Side-chain replacements in a minibinder against a Micrococcales antidote protein

The target is a putative addiction module antidote protein from Micrococcales.

Target sequence: MEKEPIMTNETFAPFDSADYLNTFDDVAAYLEAVLENAEDDPKVIAAALGAIARSRNLSEIARQAGMSREGLYKALSADGNPTLATVVKVAHALGLRLHFEAIA

Starting binder sequence: PSPPEQEANRLYVVALKMNLARLGFTPEEQRRIAARYFVERGGVLYVDERKHRAFLERLRAAEARQ

Computed backbone of the complex, before any changes:
């Protein structure tokens, strides 16, 4: 029986948060961090929603949002510019709701 | 990954530290844990997948014994 080979000093792989957003608690903490640190950056917010969507069934999220799988992927990429309607539909498909809080 | 995707990935590590704080880890422990599994080069975040997944499993198991 051979063991999995021990990798060299290159045990590190490029990180994708989508691989680690497994529970609602993971998603909630992630969104809190995003909103506290990047609330004024729509590209970061879109990328974060994209990571959450990829951690789920992307085809099902797209269907619920009325989009193709590829269209959703691109809209939530960093180069995407999703409409407010798209963001609302995607949030609902992910079990999230938009909330506005007065900050002063 | 693009700069916004790099930032979204970095914010996962911020969220990890927030979860560790809730579980009673000190700021120094949070920093040491993050540094054990994550390294950043050229704005791109890298993870030691095996160690990080093993840590998450141990953490989940410890919580379940509660």
């Amino acid at each position: 029986m051979e063991k999995e080979p021990i990798m060299t000093n290159e045990t590190f792989a490029p990180f994708d948060s989508a691989d680690y957003l497994n529970t609602f608690d993971d998603v909630a903490a992630y969104l809190e961090a995003v909103l506290e640190n990047a609330e004024d950056d729509p590209k970061v917010i879109a990328a974060a929603l994209g990571a959450i969507a990829r951690s789920r069934n992307l085809s099902e999220i797209a269907r619920q949002a009325g989009m193709s799988r590829e269209g959703l992927y691109k809209a939530l990429s960093a180069d995407g510019n999703p409409t407010l309607a798209t963001v609302v539909k995607v949030a609902h498909a992910l079990g999230l709701r938009l909330h506005f809080e007065a900050i002063a | 990954p693009s700069p916004p995707e790099q930032e979204a990935n970095r914010l996962y590590v911020v969220a990890l530290k927030m979860n560790l704080a809730r579980l009673g880890f000190t700021p120094e422990e949070q920093r040491r844990i993050a540094a054990r599994y994550f390294v950043e080069r050229g704005g791109v975040l890298y993870v030691d997948e095996r160690k990080h997944r093993a840590f998450l499993e141990r953490l989940r198991a410890a919580e379940a014994r509660q």

All structures and outcomes here are computed predictions, and none has been tested by experiment.

Design 1. Problem: Leucine goes in place of Ala8, in the binder's first helix. The alanine rests against target Ala47 and hydrogen-bonds through its backbone to target Tyr30. Does predicted binding go up, down or stay flat? Solution: Down, by a large margin. Leucine touches target Tyr30, Val44, Ala47 and Ala48, but the hydrogen bond disappears, as does binder Glu7's contact with Val44. A new salt bridge from binder Arg22 to target Glu32 does not compensate. The larger side chain probably disturbs a close fit between helices. The starting binder remains the incumbent, the best design so far.

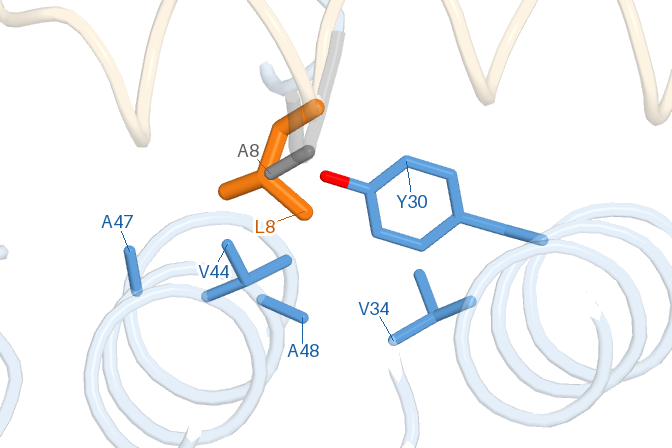
Leucine in place of binder Ala8 near target Tyr30, Val44, Ala47 and Ala48, with the old side chain gray, the new one orange and target residues blue. Each close-up shows one of several predicted models, with close polar atoms joined by dashes; some don't hold up in repeat predictions, and the text doesn't count them.

Design 2. Problem: Binder Leu45, in the second strand, lies against target Phe15 and shares a backbone hydrogen bond with it. Is tyrosine in its place bad news for predicted binding? Solution: Yes, predicted binding suffers. Tyrosine keeps both interactions, so the contacts do not explain the loss. Leucine stays.

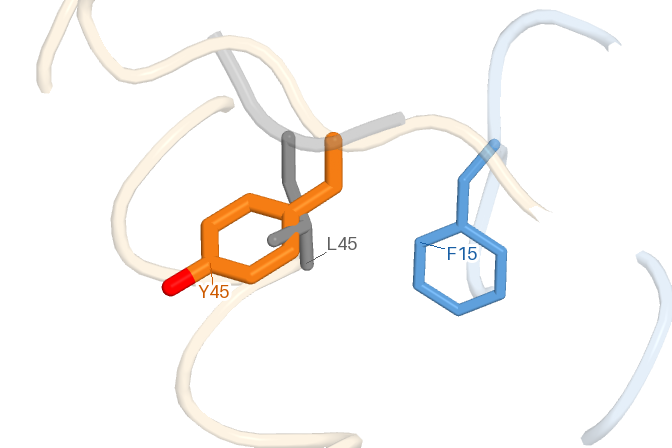
Tyrosine in place of binder Leu45, beside target Phe15.

Design 3. Problem: Binder Asp48, also in the second strand, hydrogen-bonds to target Thr11 and touches Phe12. Is asparagine in its place expected to enhance or reduce affinity? Solution: It is expected to do neither. The similarly sized, uncharged amide still touches Phe12 and hydrogen-bonds to target Glu10 instead, apparently an even trade. The incumbent stands.

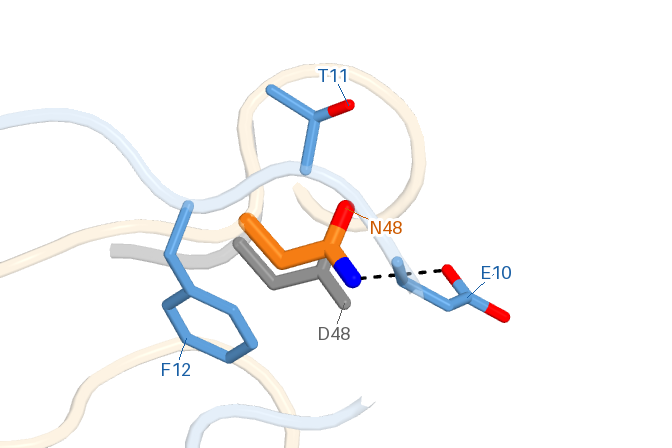
Asparagine in place of binder Asp48, with target Glu10, Thr11 and Phe12.

Design 4. Problem: Binder His52, in the third helix, sits against target Tyr20. True or false: phenylalanine in place of His52 strengthens predicted binding. Solution: True, predicted binding improves. The partner is still Tyr20, but a nonpolar ring probably suits its aromatic surface better and costs less to remove from water than histidine does. This design becomes the incumbent.

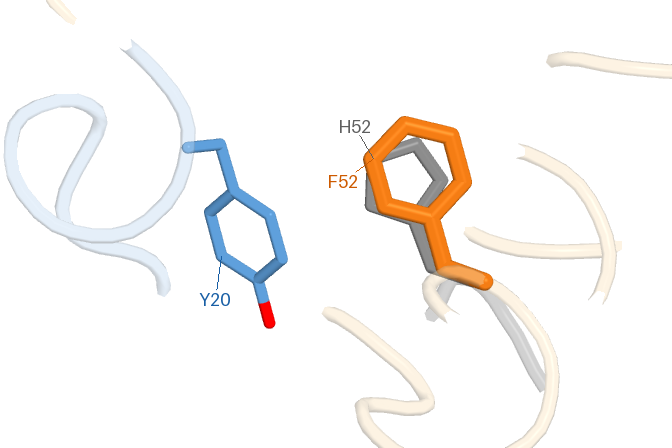
Phenylalanine in place of binder His52, beside target Tyr20.

Design 5. Problem: In the new incumbent, binder Asp48 touches only target Phe12. Does asparagine in place of Asp48 now make a weaker binder, as modelled? Solution: Not weaker, just equivalent in the prediction. Asparagine keeps the Phe12 contact, again suggesting that the negative charge matters little here. The replacement is not carried forward.

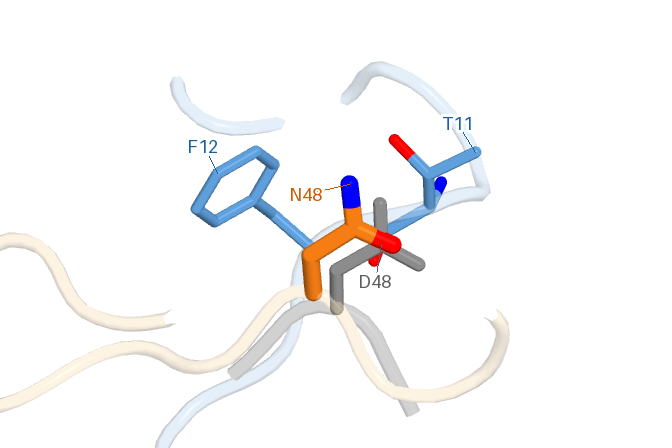
Asparagine in place of binder Asp48, with target Thr11 and Phe12.

Design 6. Problem: Binder Val39, in the first strand, contacts target Phe12. Would ordering a design with isoleucine in its place be expected to yield a better binder? Solution: No, the prediction is an equivalent binder. Both side chains are branched, nonpolar and at home in strands, and the extra carbon finds no partner beyond Phe12. Valine stays.

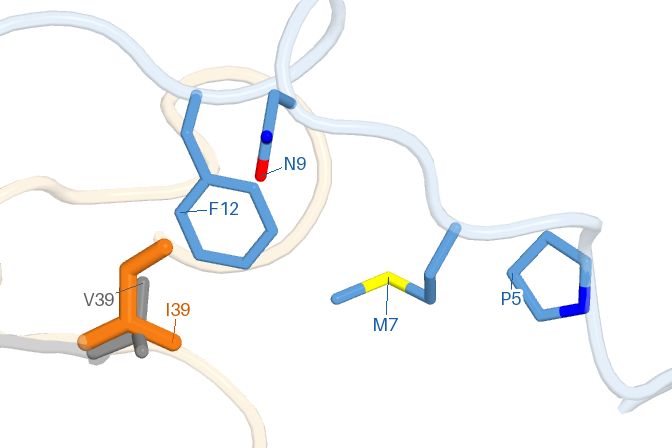
Isoleucine in place of binder Val39, with target Pro5, Met7, Asn9 and Phe12.

Design 7. Problem: Binder Tyr46, in the second strand, lies across target Met7, Phe12, Ala13 and Pro14. With tryptophan in its place, is modelled binding up, down or flat? Solution: Flat. Tryptophan loses Met7 but keeps the other partners, while binder Glu5 comes to touch target Ala78. Either aromatic ring seems able to cover this stretch of target strand. The incumbent is unchanged.

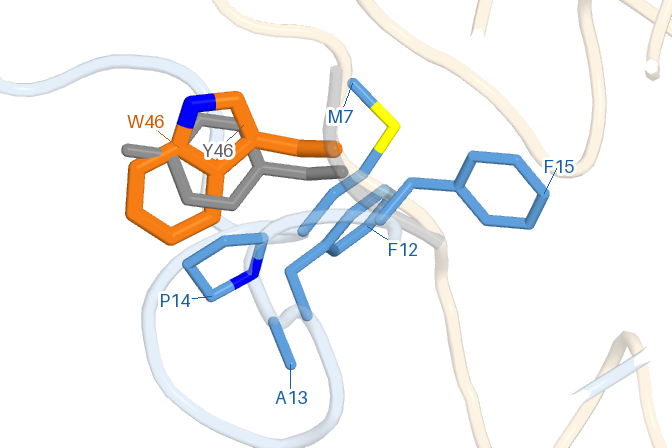
Tryptophan in place of binder Tyr46, with target Met7, Phe12, Ala13 and Pro14.

Design 8. Problem: Binder Asn19, in the first helix, only grazes target Ala29. Is aspartate in its place bad news for predicted binding? Solution: No, the news is neutral. Aspartate brushes Ala29 just as lightly and is probably too short for its charge to engage the target. The design is set aside.

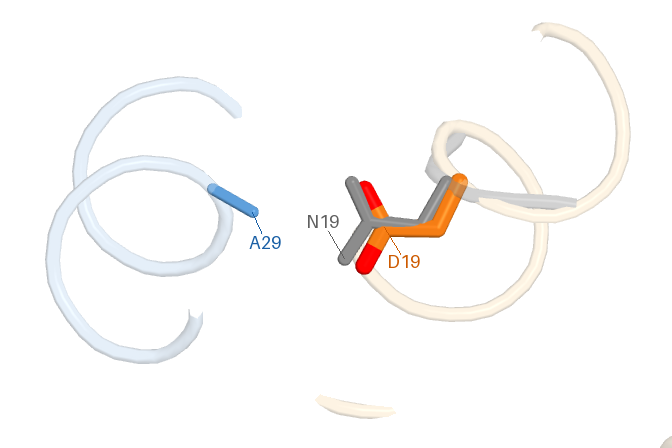
Aspartate in place of binder Asn19, near target Ala29.

Design 9. Problem: Binder Lys17, in the first helix, has no lasting contact with the target. Is glutamate in its place expected to enhance or reduce affinity? Solution: Neither effect is expected. Glutamate finds no steady partner either, so the charge reversal likely falls outside the interface. Lysine is retained.

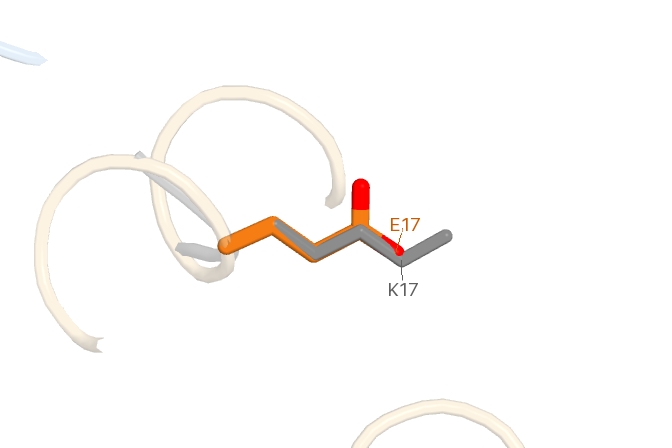
Glutamate in place of binder Lys17, with no target residue close enough to draw.

Design 10. Problem: Binder Arg41, in the first strand, makes no consistent target contact. True or false: lysine in place of Arg41 strengthens predicted binding. Solution: False; predicted binding is essentially unchanged. Lysine preserves the positive charge and only skims target Met7, presumably too little to matter. The incumbent holds.

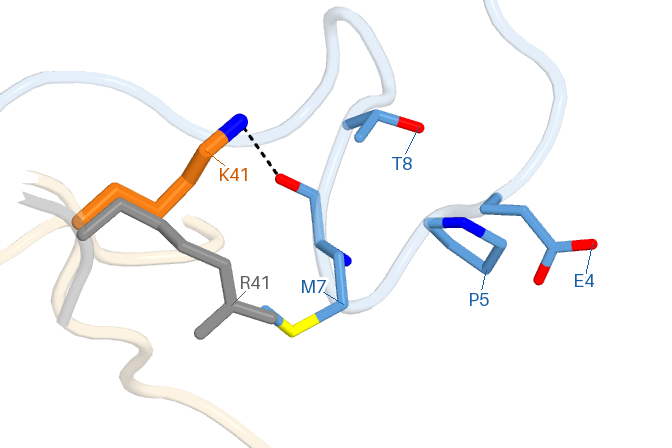
Lysine in place of binder Arg41, with target Glu4, Pro5, Met7 and Thr8.

Design 11. Problem: Binder Asn9, in the first helix, touches target Phe15 and hydrogen-bonds to the backbones of Phe15 and Ser17, as well as to the Ser17 side chain. Does phenylalanine in its place make a weaker binder, as modelled? Solution: Not weaker, just equivalent in the prediction. The hydrogen bonds go, but the ring lies against target Phe15, Asp16 and Ser17, and binder Ala8 gains contact with target Ala48. The added packing may offset the lost polar bonds. Asparagine stays.

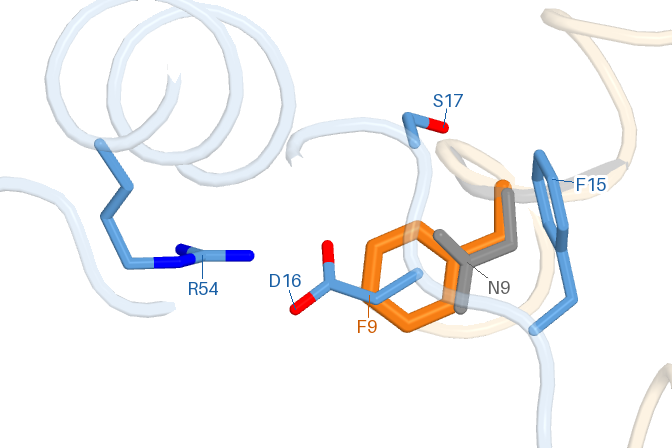
Phenylalanine in place of binder Asn9, with target Phe15, Asp16, Ser17 and Arg54.

Design 12. Problem: Binder Tyr37, in the second helix, makes only glancing contact with target Phe12. Would ordering leucine in its place be expected to yield a better binder? Solution: No, an equivalent one is predicted. Leucine is just as marginal against Phe12, suggesting that this position contributes little. Elsewhere, binder Tyr12 gains a hydrogen bond to the backbone of target Tyr20, without evident benefit. The replacement is dropped.

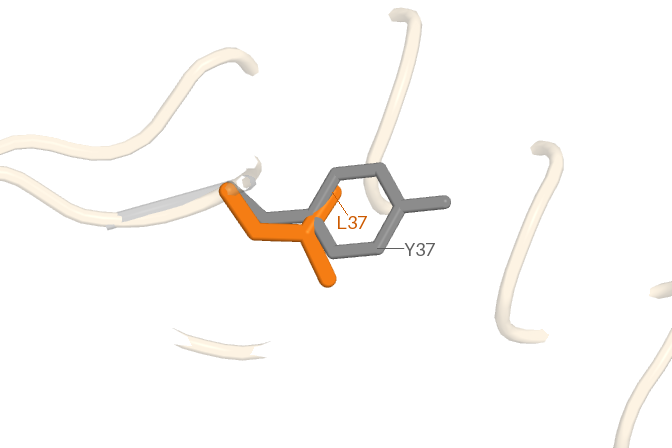
Leucine in place of binder Tyr37, with no target residue near enough to draw.

Design 13. Problem: Arginine goes in place of binder Asn19, the first-helix residue that just brushes target Ala29. Is predicted binding up, down or flat? Solution: Up. Arginine lies against target Ala29 and Asp26 and forms a salt bridge with Asp26. Its reach and positive charge, which asparagine and aspartate both lack, likely account for the gain. Binder Tyr12 also hydrogen-bonds to the backbone of target Tyr20, and binder Arg60 meets target Thr23, although binder Glu63 now sits near the like-charged target Asp25. This design, carrying both Arg19 and Phe52, becomes the incumbent.

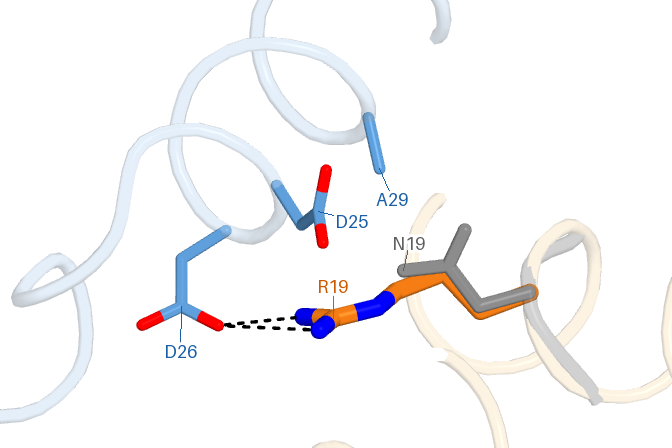
Arginine in place of binder Asn19, with target Asp25, Asp26 and Ala29.

Design 14. Problem: In this incumbent, binder Leu45 still has its side-chain contact and backbone hydrogen bond with target Phe15. Is tyrosine in its place bad news for predicted binding now? Solution: No, this time it is neutral. Both interactions persist, as in design 2, and the contacts do not show why the earlier penalty is absent. Tyrosine helps in neither setting, and leucine stays.

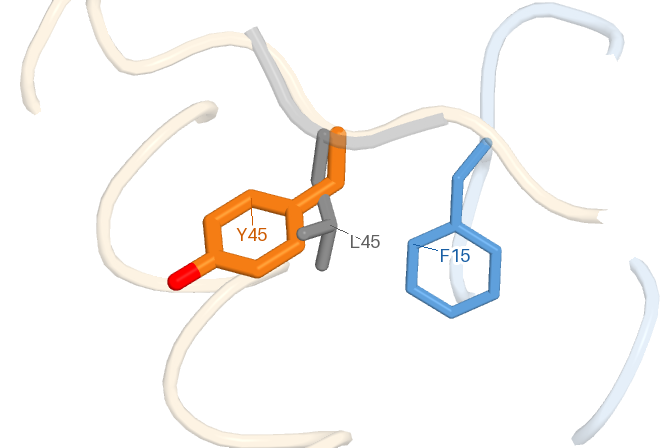
Tyrosine in place of binder Leu45, next to target Phe15.

Design 15. Problem: Binder Glu49, in the third helix, touches target Ala13. Is leucine in its place expected to enhance or reduce affinity? Solution: It is expected to do neither. Leucine keeps Ala13 and adds both packing and a backbone hydrogen bond with target Thr11. Why these additions bring no gain is unclear from the contacts. Glutamate is kept.

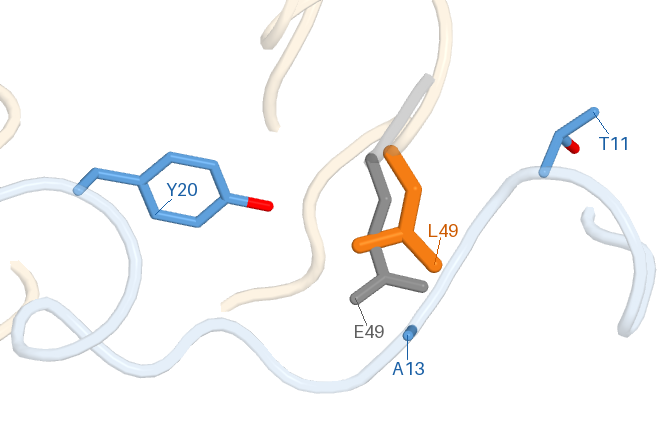
Leucine in place of binder Glu49, with target Thr11, Ala13 and Tyr20.

Design 16. Problem: Binder Met18, in the first helix, rests on Glu32 and Ala33 in a target helix. True or false: glutamine in place of Met18 strengthens predicted binding. Solution: False; the prediction hardly moves. Glutamine gives up those contacts for a hydrogen bond to target Glu36. This partly polar surface seems to accept either kind of interaction. Methionine remains.

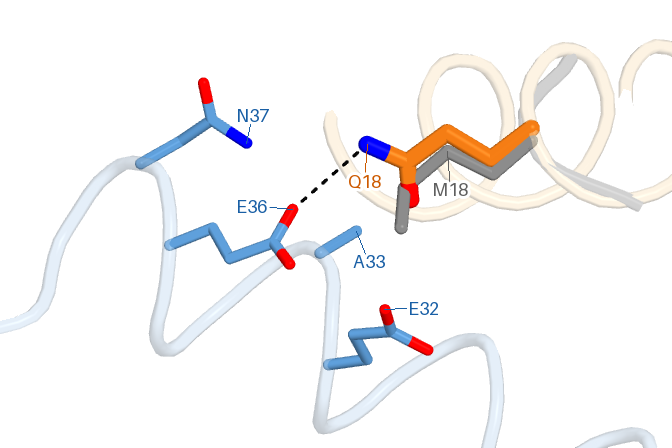
Glutamine in place of binder Met18, with target Glu32, Ala33, Glu36 and Asn37.

Design 17. Problem: Binder Val47, in the second strand, shares a backbone hydrogen bond with target Ala13 and touches Phe15 and Tyr20. Does serine in its place make a weaker binder, as modelled? Solution: Not weaker; the two are predicted to be equivalent. Serine loses Tyr20 but keeps the backbone bond and the Phe15 contact. Binder Phe52 now also reaches Phe15, perhaps making up for the smaller side chain. The incumbent stands.

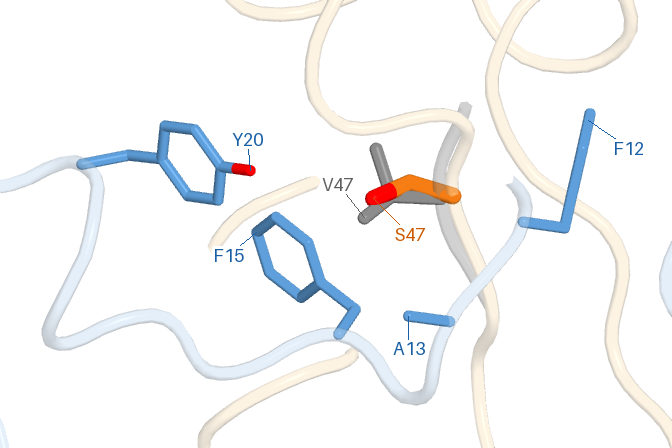
Serine in place of binder Val47, with target Phe12, Ala13, Phe15 and Tyr20.

Design 18. Problem: Binder Glu7, early in the first helix, leans on target Val44. Would ordering leucine in its place be expected to yield a better binder? Solution: No, an equivalent binder is predicted. Leucine still touches Val44, while binder Glu5 gains target Ala78 and binder Ala8 loses target Ala47. Glutamate's carbon chain may already supply what the valine needs. The replacement is not adopted.

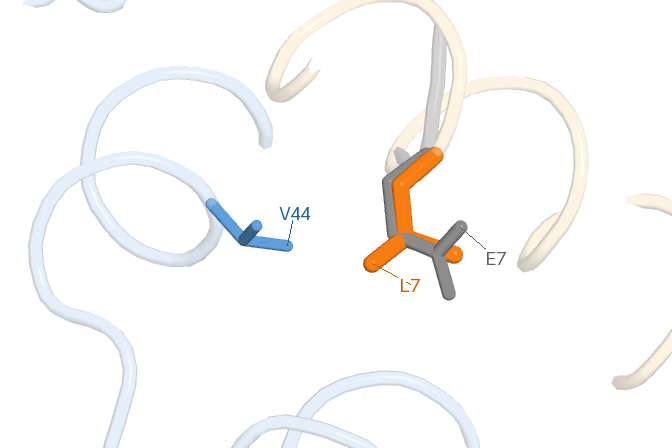
Leucine in place of binder Glu7, beside target Val44.

The best design overall is design 13, with phenylalanine in place of His52 and arginine in place of Asn19. It is predicted to bind far better than the starting binder, with a confidently modelled interface.

Final binder sequence: PSPPEQEANRLYVVALKMRLARLGFTPEEQRRIAARYFVERGGVLYVDERKFRAFLERLRAAEARQ

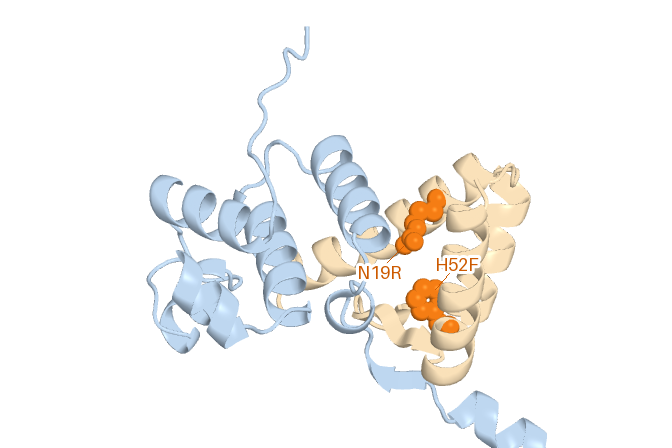
The whole final complex, with the target pale blue, the binder pale orange and the side chains that differ from the start as orange spheres.

Against this target, the predictions favor a first helix that fits closely, with small Ala8 beside target Tyr30 and Ala47. On the same helix, binder Leu11 covers target Val34 and Asn37, and binder Tyr12 spans target Phe15, Ser17, Tyr20, Leu21 and Tyr30, though neither position was varied. The second strand pairs its backbone with target Phe15 and Ala13 through positions 45 and 47, and either tyrosine or tryptophan at 46 covers target Phe12 to Pro14.

The predictions also favor a nonpolar aromatic ring at binder position 52, against target Tyr20, and a long positive side chain at 19, reaching target Asp26. In the final model, binder Arg60 also forms a salt bridge with Asp26, and binder Arg22 forms one with target Glu32. Binder positions 7, 9, 17, 18, 37, 39, 41, 47, 48 and 49 each tolerate the replacement tried, without predicted gain. The choices to avoid are bulk like leucine's at position 8 and, less firmly, tyrosine at 45, which lowers predicted binding in one setting and adds nothing in the other.